# Side-chain changes in a minibinder against a cytokinin phosphoribohydrolase

The target was cytokinin riboside 5'-monophosphate phosphoribohydrolase from the Terrabacteria group.

Target sequence: MNVAVYCGASIGSSEEYKQITKELGKWLGENQYNLVYGGGNAGLMGIIAETAIEENCEVTGIIPEFLVARELAKENLTSLIVVSNMHERKQKMIELADLYVALPGGPGTIEEITEVISWGRIGQHANPCVLINFNGFFDPLKQQYQAMVTEGFLTQEDFDKILFATSLDEIDSFVTDFVPPAIRVYK

Starting binder sequence: RKIVVTVTVKKLGKNTYKADINLTDKKGEKSSLEAILDGNEATSKPNKNIEVLAVYINEDKGAMIIVLRLKSGKYLPVIFELVADTITETKEFN

Predicted starting complex, target first:
């Protein structure tokens, strides 16, 4: 199974973000999964790639041409795809992966995972979306989605198709039981 | 002594180039690799010292990137501005 991981080029405010990133990389190895990621070496991006390589995962990096000189991982990726822009990176990551996982991160990480969630609702993929809700990091986003349900902009069924995971073990059950959301007929 | 990589690309046609890659290692030992680049694909004979990992060509922007993997496992991006039919780029590092 190919797992797309979305995360930032910074490590955040705490060493614990590094640790949960390493745990996710080890989880990939334990499940014999492969990594698809943004191709960079900075921050949590470098940590997930390095850990996945150490765990003998196949690692595919997808990097826009303008970032190659600044951000390319130094070694050991199984494969590298250079694309023209950020839009193509996002599209290629969606196409190559069977599971989409967001680590805590900044606005770019939020943008990437929420785009993937939206594409699943319109049938552009049929794969599960997971946010690693370490220490409640994604609780505000979860609350925003809950407000969408309350106000009639999102069904409860569609909301239940997104996992805000508090442990990696939750991901195993969620992926096993996953049924794609129904294709929306309206908006 | 630094490691020296010289890459010469020569245009063969639309989105098609011949790449001549020359490596001199820290001991002064030389290796070479010839690759045909066609779109974003590279074809070459296997070489234990040099691999073409990825190719990106955008003739409309005049841009080319060749990402090499060296024997050490290190990646070396070589970036070209396609302003002529034959272009050489040299990278030196420790």
């Amino acid at each position: 199974m190919n797992v797309a991981v979305y995360c930032g080029a910074s490590i955040g405010s705490s060493e614990e973000y590094k640790q949960i990133t390493k745990e996710l990389g080890k989880w990939l190895g334990e499940n014999q999964y492969n990594l698809v990621y943004g191709g960079g070496n900075a921050g949590l991006m470098g940590i997930i790639a390095e850990t996945a390589i150490e765990e003998n995962c196949e690692v595919t990096g997808i990097i826009p041409e303008f970032l190659v000189a600044r951000e390319l991982a130094k070694e050991n990726l199984t494969s590298l795809i250079v694309v023209s822009n950020m839009h193509e990176r996002k599209q290629k990551m969606i196409e190559l992966a069977d599971l989409y996982v967001a680590l805590p991160g900044g606005p770019g990480t939020i943008e990437e995972i929420t785009e993937v969630i939206s594409w699943g609702r319109i049938g552009q993929h049929a794969n599960p979306c997971v946010l690693i809700n370490f220490n409640g990091f994604f609780d505000p986003l979860k609350q925003q989605y809950q407000a969408m349900v309350t106000e009639g902009f999102l069904t409860q069924e569609d909301f239940d198709k997104i996992l805000f995971a508090t442990s990696l073990d939750e991901i195993d059950s969620f992926v096993t039981d996953f049924v794609p959301p129904a294709i929306r007929v309206y908006k | 002594r630094k490691i020296v990589v010289t890459v010469t690309v020569k245009k063969l046609g639309k989105n098609t180039y011949k790449a001549d890659i020359n490596l001199t290692d820290k001991k002064g030992e030389k290796s070479s690799l010839e690759a045909i680049l066609d779109g974003n694909e590279a074809t070459s004979k296997p070489n234990k010292n040099i691999e073409v990992l990825a190719v990106y060509i955008n003739e409309d922007k005049g841009a080319m990137i060749i990402v090499l993997r060296l024997k050490s496992g290190k990646y070396l991006p070589v970036i070209f501005e396609l302003v002529a039919d034959t272009i050489t780029e040299t990278k030196e590092f420790n």

All structures and binding outcomes described here were computed from models of the complex, and none was measured.

## The binder's sheet

With A54V applied to the starting binder, binding to the target was predicted to be reduced. The change added two methyl groups to a small side chain on strand 5. Neither design could be placed reliably on the target, so no contacts explained the result, and the starting design remained the current lead.

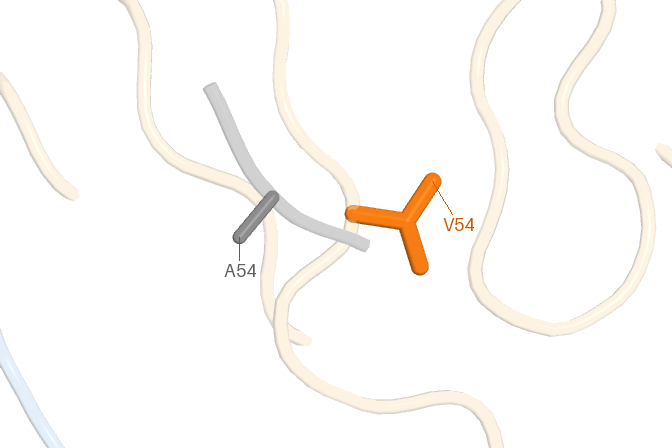
A54V in an overlay of the two designs, with the old side chain gray and the new one orange; target residues, blue in the close-ups, are too distant to appear here. Only one of the repeated predictions is pictured each time, with dashes for its possible hydrogen bonds; only those that persist from model to model count as bonds in the text.

Next came the binder carrying K74N, which was predicted to underperform the current lead. A long, positively charged side chain on strand 7 became a short, neutral one. The binder's placement was uncertain both before and after, leaving the cause unknown, and lysine was kept.

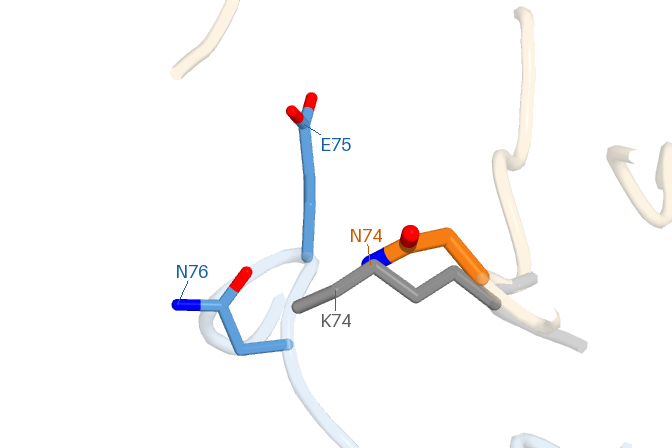
K74N in an overlay of the two designs, with target residues E75 and N76.

The binder with E51K was predicted to outbind the current lead and took its place. This charge reversal on strand 5 gave the complex a well-defined arrangement, yet K51 itself made no consistent contact with the target. The benefit may have been indirect, perhaps through the binder's overall charge or the stability of its sheet.

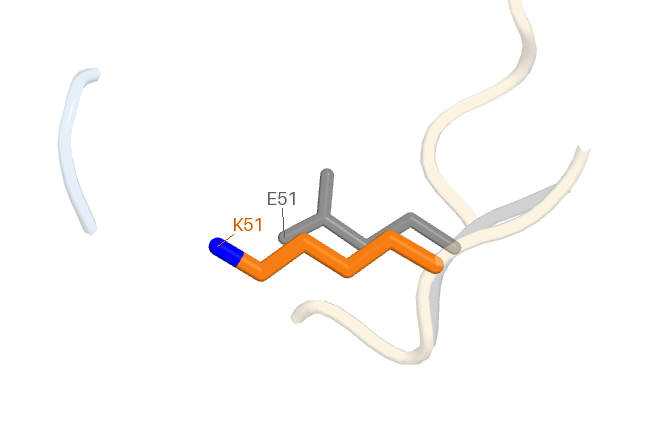
E51K, with no target residue near enough to be drawn.

With A63I added, predicted binding was enhanced, and the current lead now carried both E51K and A63I. Alanine at this position on strand 6 had no lasting contact with the target, and isoleucine only grazed target E65. So light a touch explained little. Isoleucine branches at its beta carbon, a shape that suits strands, so it may have helped by steadying the sheet.

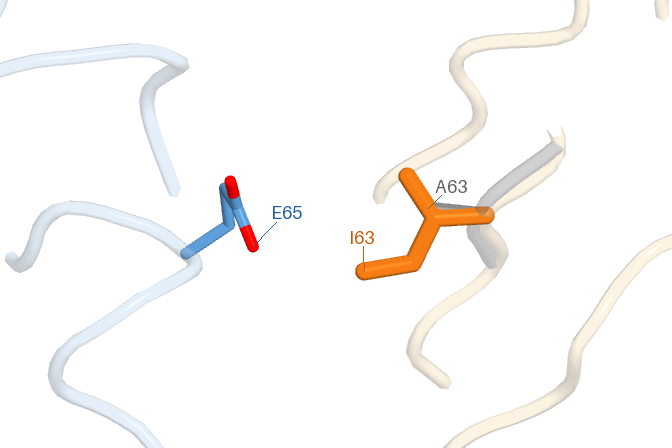
A63I beside target residue E65.

## The target's strand from S79 to V83

The next variant carried V67R and fell far below the current lead in predicted binding. Valine on binder strand 6 had rested against target L72 and L80, whereas the arginine variant had no dependable placement. A pair of leucines offers nothing to offset a buried charge, and a long arginine probably also lacked room there. Valine stayed.

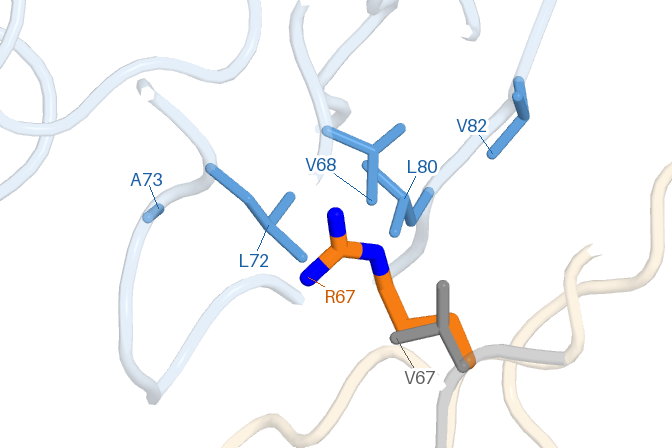
V67R in an overlay of the two designs, with target residues V68, L72, A73, L80 and V82.

The binder with Y56L was predicted to underperform the current lead by a wide margin and was set aside. Tyrosine on strand 5 had lain across target E65, V82, V83 and S84 and formed a hydrogen bond with S84. With leucine, the model no longer settled on a binding arrangement. Although leucine is hydrophobic, it probably could not replace the reach and broad, flat face of the ring.

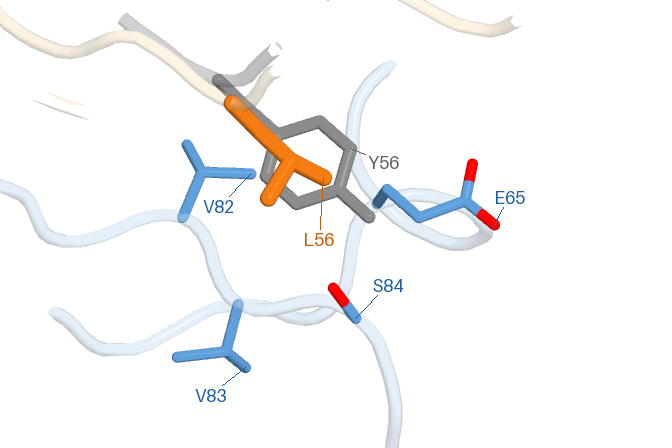
Y56L with target residues E65, V82, V83 and S84.

## The target's loop from L72 to T78

With Y75L applied, predicted binding was greatly enhanced, and the change joined E51K and A63I in the current lead. Tyrosine on strand 7 had contacted target A73, K74, E75 and L77 and made hydrogen bonds to the backbone of target N76 and L77. Leucine gave up those bonds and the A73 contact, but kept the other packing and a main-chain hydrogen bond with target K74.

The gains appeared nearby. Binder G73 formed a main-chain hydrogen bond with target N76, binder R69 bonded to the backbone of target T78, and binder P77 settled against target L72. The smaller side chain seemed to let the whole loop fit more closely against the binder, a reminder that a residue with many contacts of its own can still hinder its neighbors.

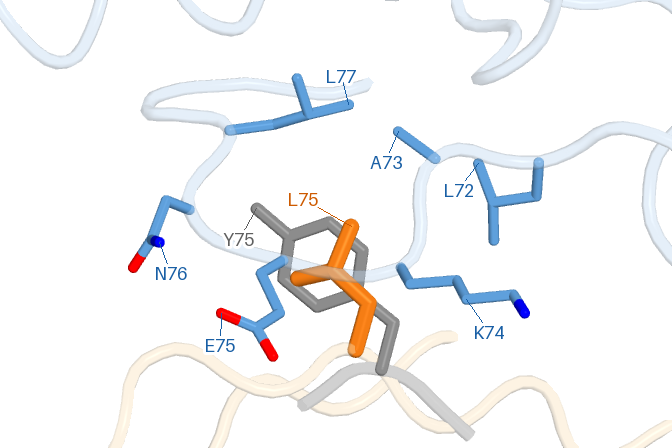
Y75L with the target loop from L72 to L77.

Next was the binder carrying R69N, which roughly matched the current lead in predicted binding. Arginine on strand 6 had made hydrogen bonds to the backbone of target L77 and T78, while the shorter asparagine merely brushed L77. Those bonds apparently added little, perhaps because water could satisfy the same backbone groups. The change was not carried forward.

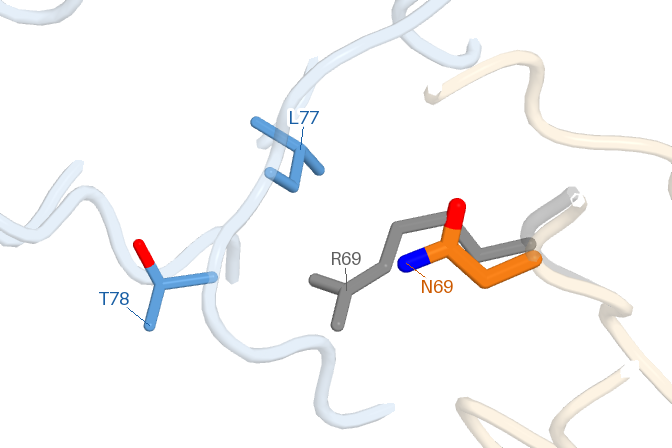
R69N with target residues L77 and T78.

The binder with R69A was also predicted to be about level with the current lead. Alanine lost both hydrogen bonds and had no regular contact with the target, strengthening the inference that this side chain was dispensable. It also suggested that the bond to target T78 had not been the main benefit of Y75L. The current lead kept arginine.

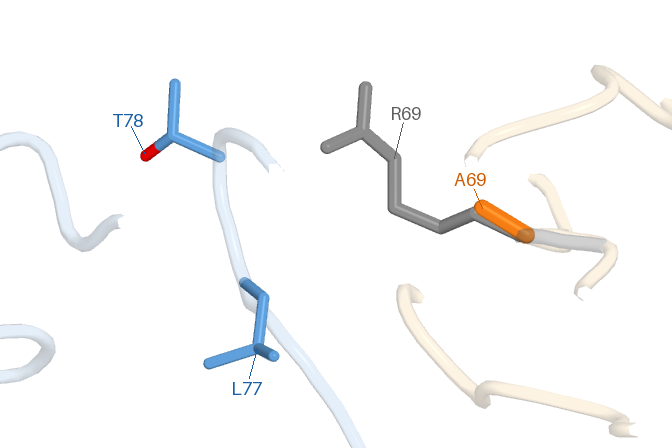
R69A with target residues L77 and T78.

## Between the target's helix and strand

With Y56F applied, binding was expected to be roughly maintained. Phenylalanine covered target E65, V82, V83 and S84 as tyrosine had, but the hydrogen bond to S84 was gone. Read alongside Y56L, this pointed to the aromatic ring as the important feature and the hydroxyl as optional. Tyrosine was retained.

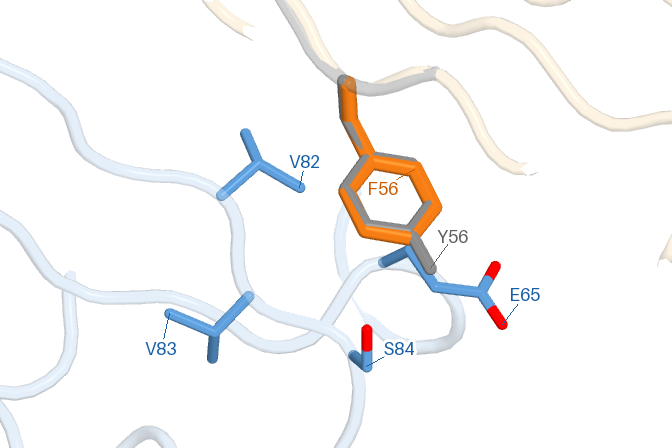
Y56F with target residues E65, V82, V83 and S84.

The following variant carried I65V and was about equal to the current lead in modelled binding. Isoleucine on binder strand 6 had touched E65 and V68 in the target's helix. Valine, one carbon smaller, reached only V68, so the contact with target E65 appeared to matter little at this position. The current lead was unchanged.

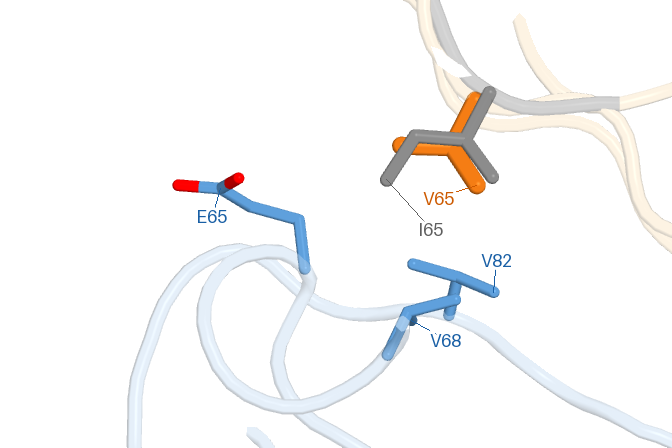
Binder change I65V with target residues E65, V68 and V82.

The binder with I65L was predicted to underperform the current lead and was dropped. Like valine, leucine kept target V68 and lost target E65, so that loss alone could not explain the outcome. Elsewhere, binder I79 lost its packing against target A69, while binder L75 gained a contact with target L72. Leucine branches one carbon farther from the backbone than isoleucine or valine, and this different shape may have shifted how the sheet met the helix.

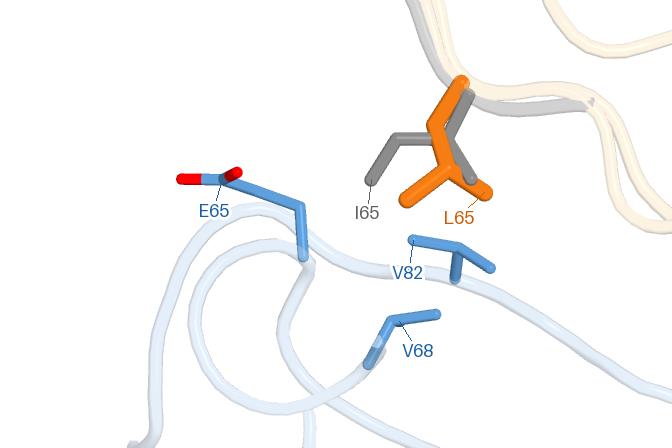
Binder change I65L with target residues E65, V68 and V82.

## Around target L80

With L53R applied, predicted binding was sharply reduced. Leucine on strand 5 had nestled against target S79 and L80, and with arginine the binder could no longer be positioned with confidence. As with V67R, the likely problem was a long, charged side chain where a nonpolar one had covered target L80. Leucine stayed.

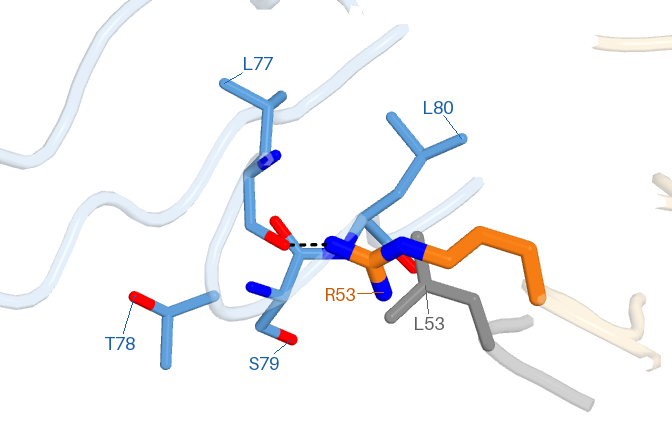
L53R with target residues L77, T78, S79 and L80.

Then came A54V again, now made in the current lead, and the variant was predicted to bind far more weakly. Alanine had sat against target L80, and valine touched both L80 and V82. Binder K74 also gained a salt bridge with target E75. However, binder L53 lost its packing against target L80, binder Y56 switched its hydrogen bond from target S84 to E65, and binder R69 lost its bond to target T78.

The extra bulk probably acted as a wedge, gaining a contact for itself while displacing its neighbors. Alanine was kept, having been favored over valine in both backgrounds.

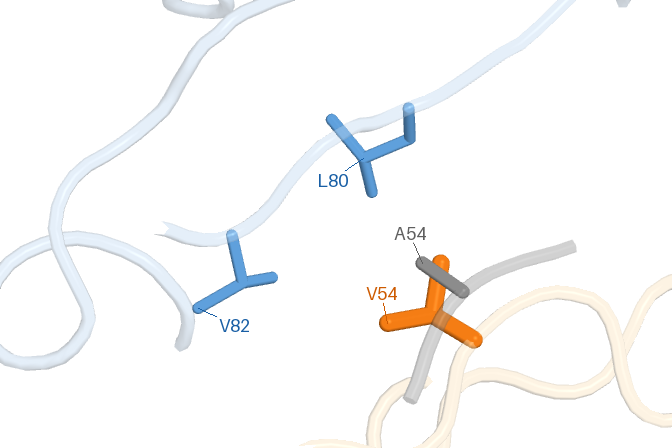
A54V with target residues L80 and V82.

## The binder's tail and the target's loops

The binder with N94D was predicted to perform much like the current lead. This change put a negative side chain on the binder's last residue, in a loop. Neither asparagine nor aspartate made a persistent contact with the target, which was consistent with the neutral result, and the change was not adopted.

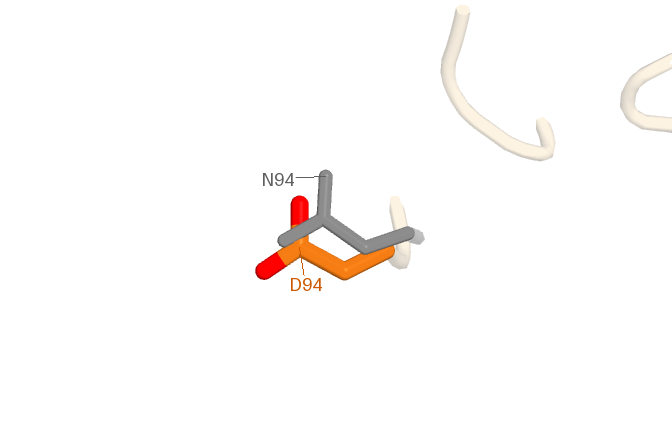
N94D, with no target residue near enough to be drawn.

With L75F applied, computed binding was greatly reduced, so leucine remained. Phenylalanine still touched target E75 and L77 but lost both the packing and the main-chain hydrogen bond with target K74. The contacts that had arrived with Y75L also vanished: binder G73 with target N76, binder R69 with target T78, and binder P77 with target L72. Since tyrosine and phenylalanine both fared much worse than leucine, the bulk of the ring was the likely obstacle, with or without a hydroxyl.

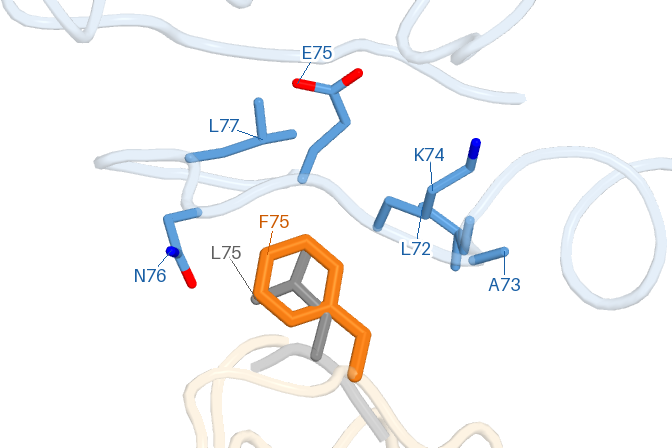
L75F with the target loop from L72 to L77.

Another variant carried N58Y and trailed the current lead badly in predicted binding. Asparagine on strand 5 had only skimmed target S84, yet tyrosine left the complex without a reliable arrangement and was not kept. The old contact did not explain so large an effect, although a big ring may have crowded this edge of the interface.

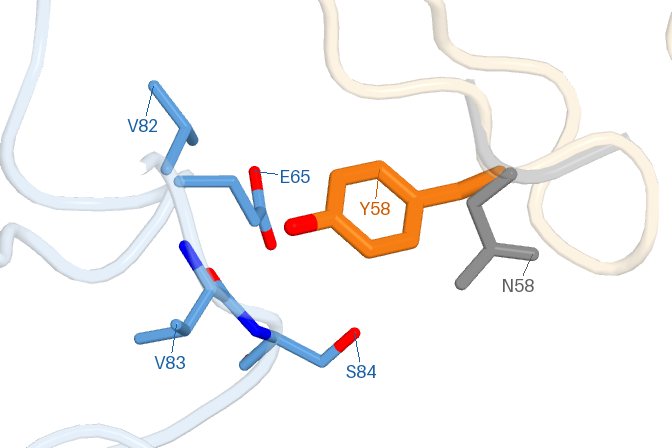
N58Y in an overlay of the two designs, with target residues E65, V82, V83 and S84.

## The interface as a whole

The best design overall carried E51K, A63I and Y75L. It was predicted to bind far better than the starting design, and its interface was modelled with confidence.

Final binder sequence: RKIVVTVTVKKLGKNTYKADINLTDKKGEKSSLEAILDGNEATSKPNKNIKVLAVYINEDKGIMIIVLRLKSGKLLPVIFELVADTITETKEFN

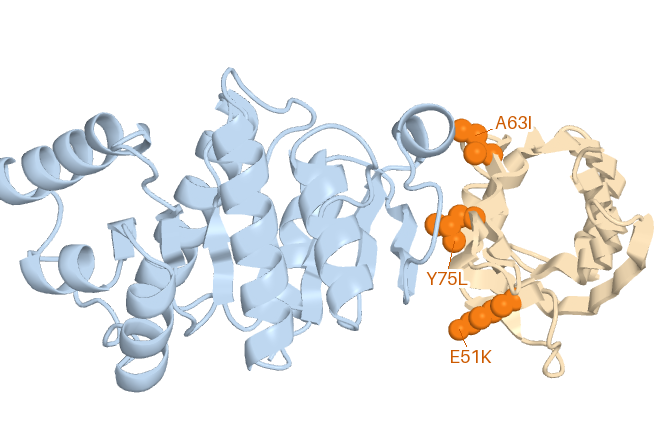
The whole final complex, with the target pale blue, the binder pale orange and the side chains that differ from the start as orange spheres.

The predictions favored a closely fitting, largely nonpolar face on binder strands 5 to 7. Around target L80, that meant leucine at binder position 53, a small alanine at 54 and valine at 67. Binder position 56 needed an aromatic ring, either tyrosine or phenylalanine, to cover target E65 and V82 through S84. Position 65 did best with a beta-branched isoleucine or valine against target V68.

At the target's loop, the predictions favored leucine at binder position 75, together with main-chain hydrogen bonds to target K74 and N76 and packing between binder P77 and target L72. Binder I79 also met target A69, and binder K61 formed a salt bridge with target E65, though P77, I79 and K61 were never varied. Lysine at binder position 51 and isoleucine at 63 helped despite little or no direct contact, while positions 69 and 94 tolerated the changes tried.

The binder changes to avoid, according to these models, were arginine at 53 or 67, loss of the ring at 56, an aromatic ring at 58 or 75, extra bulk at 54 and, less severely, leucine at 65.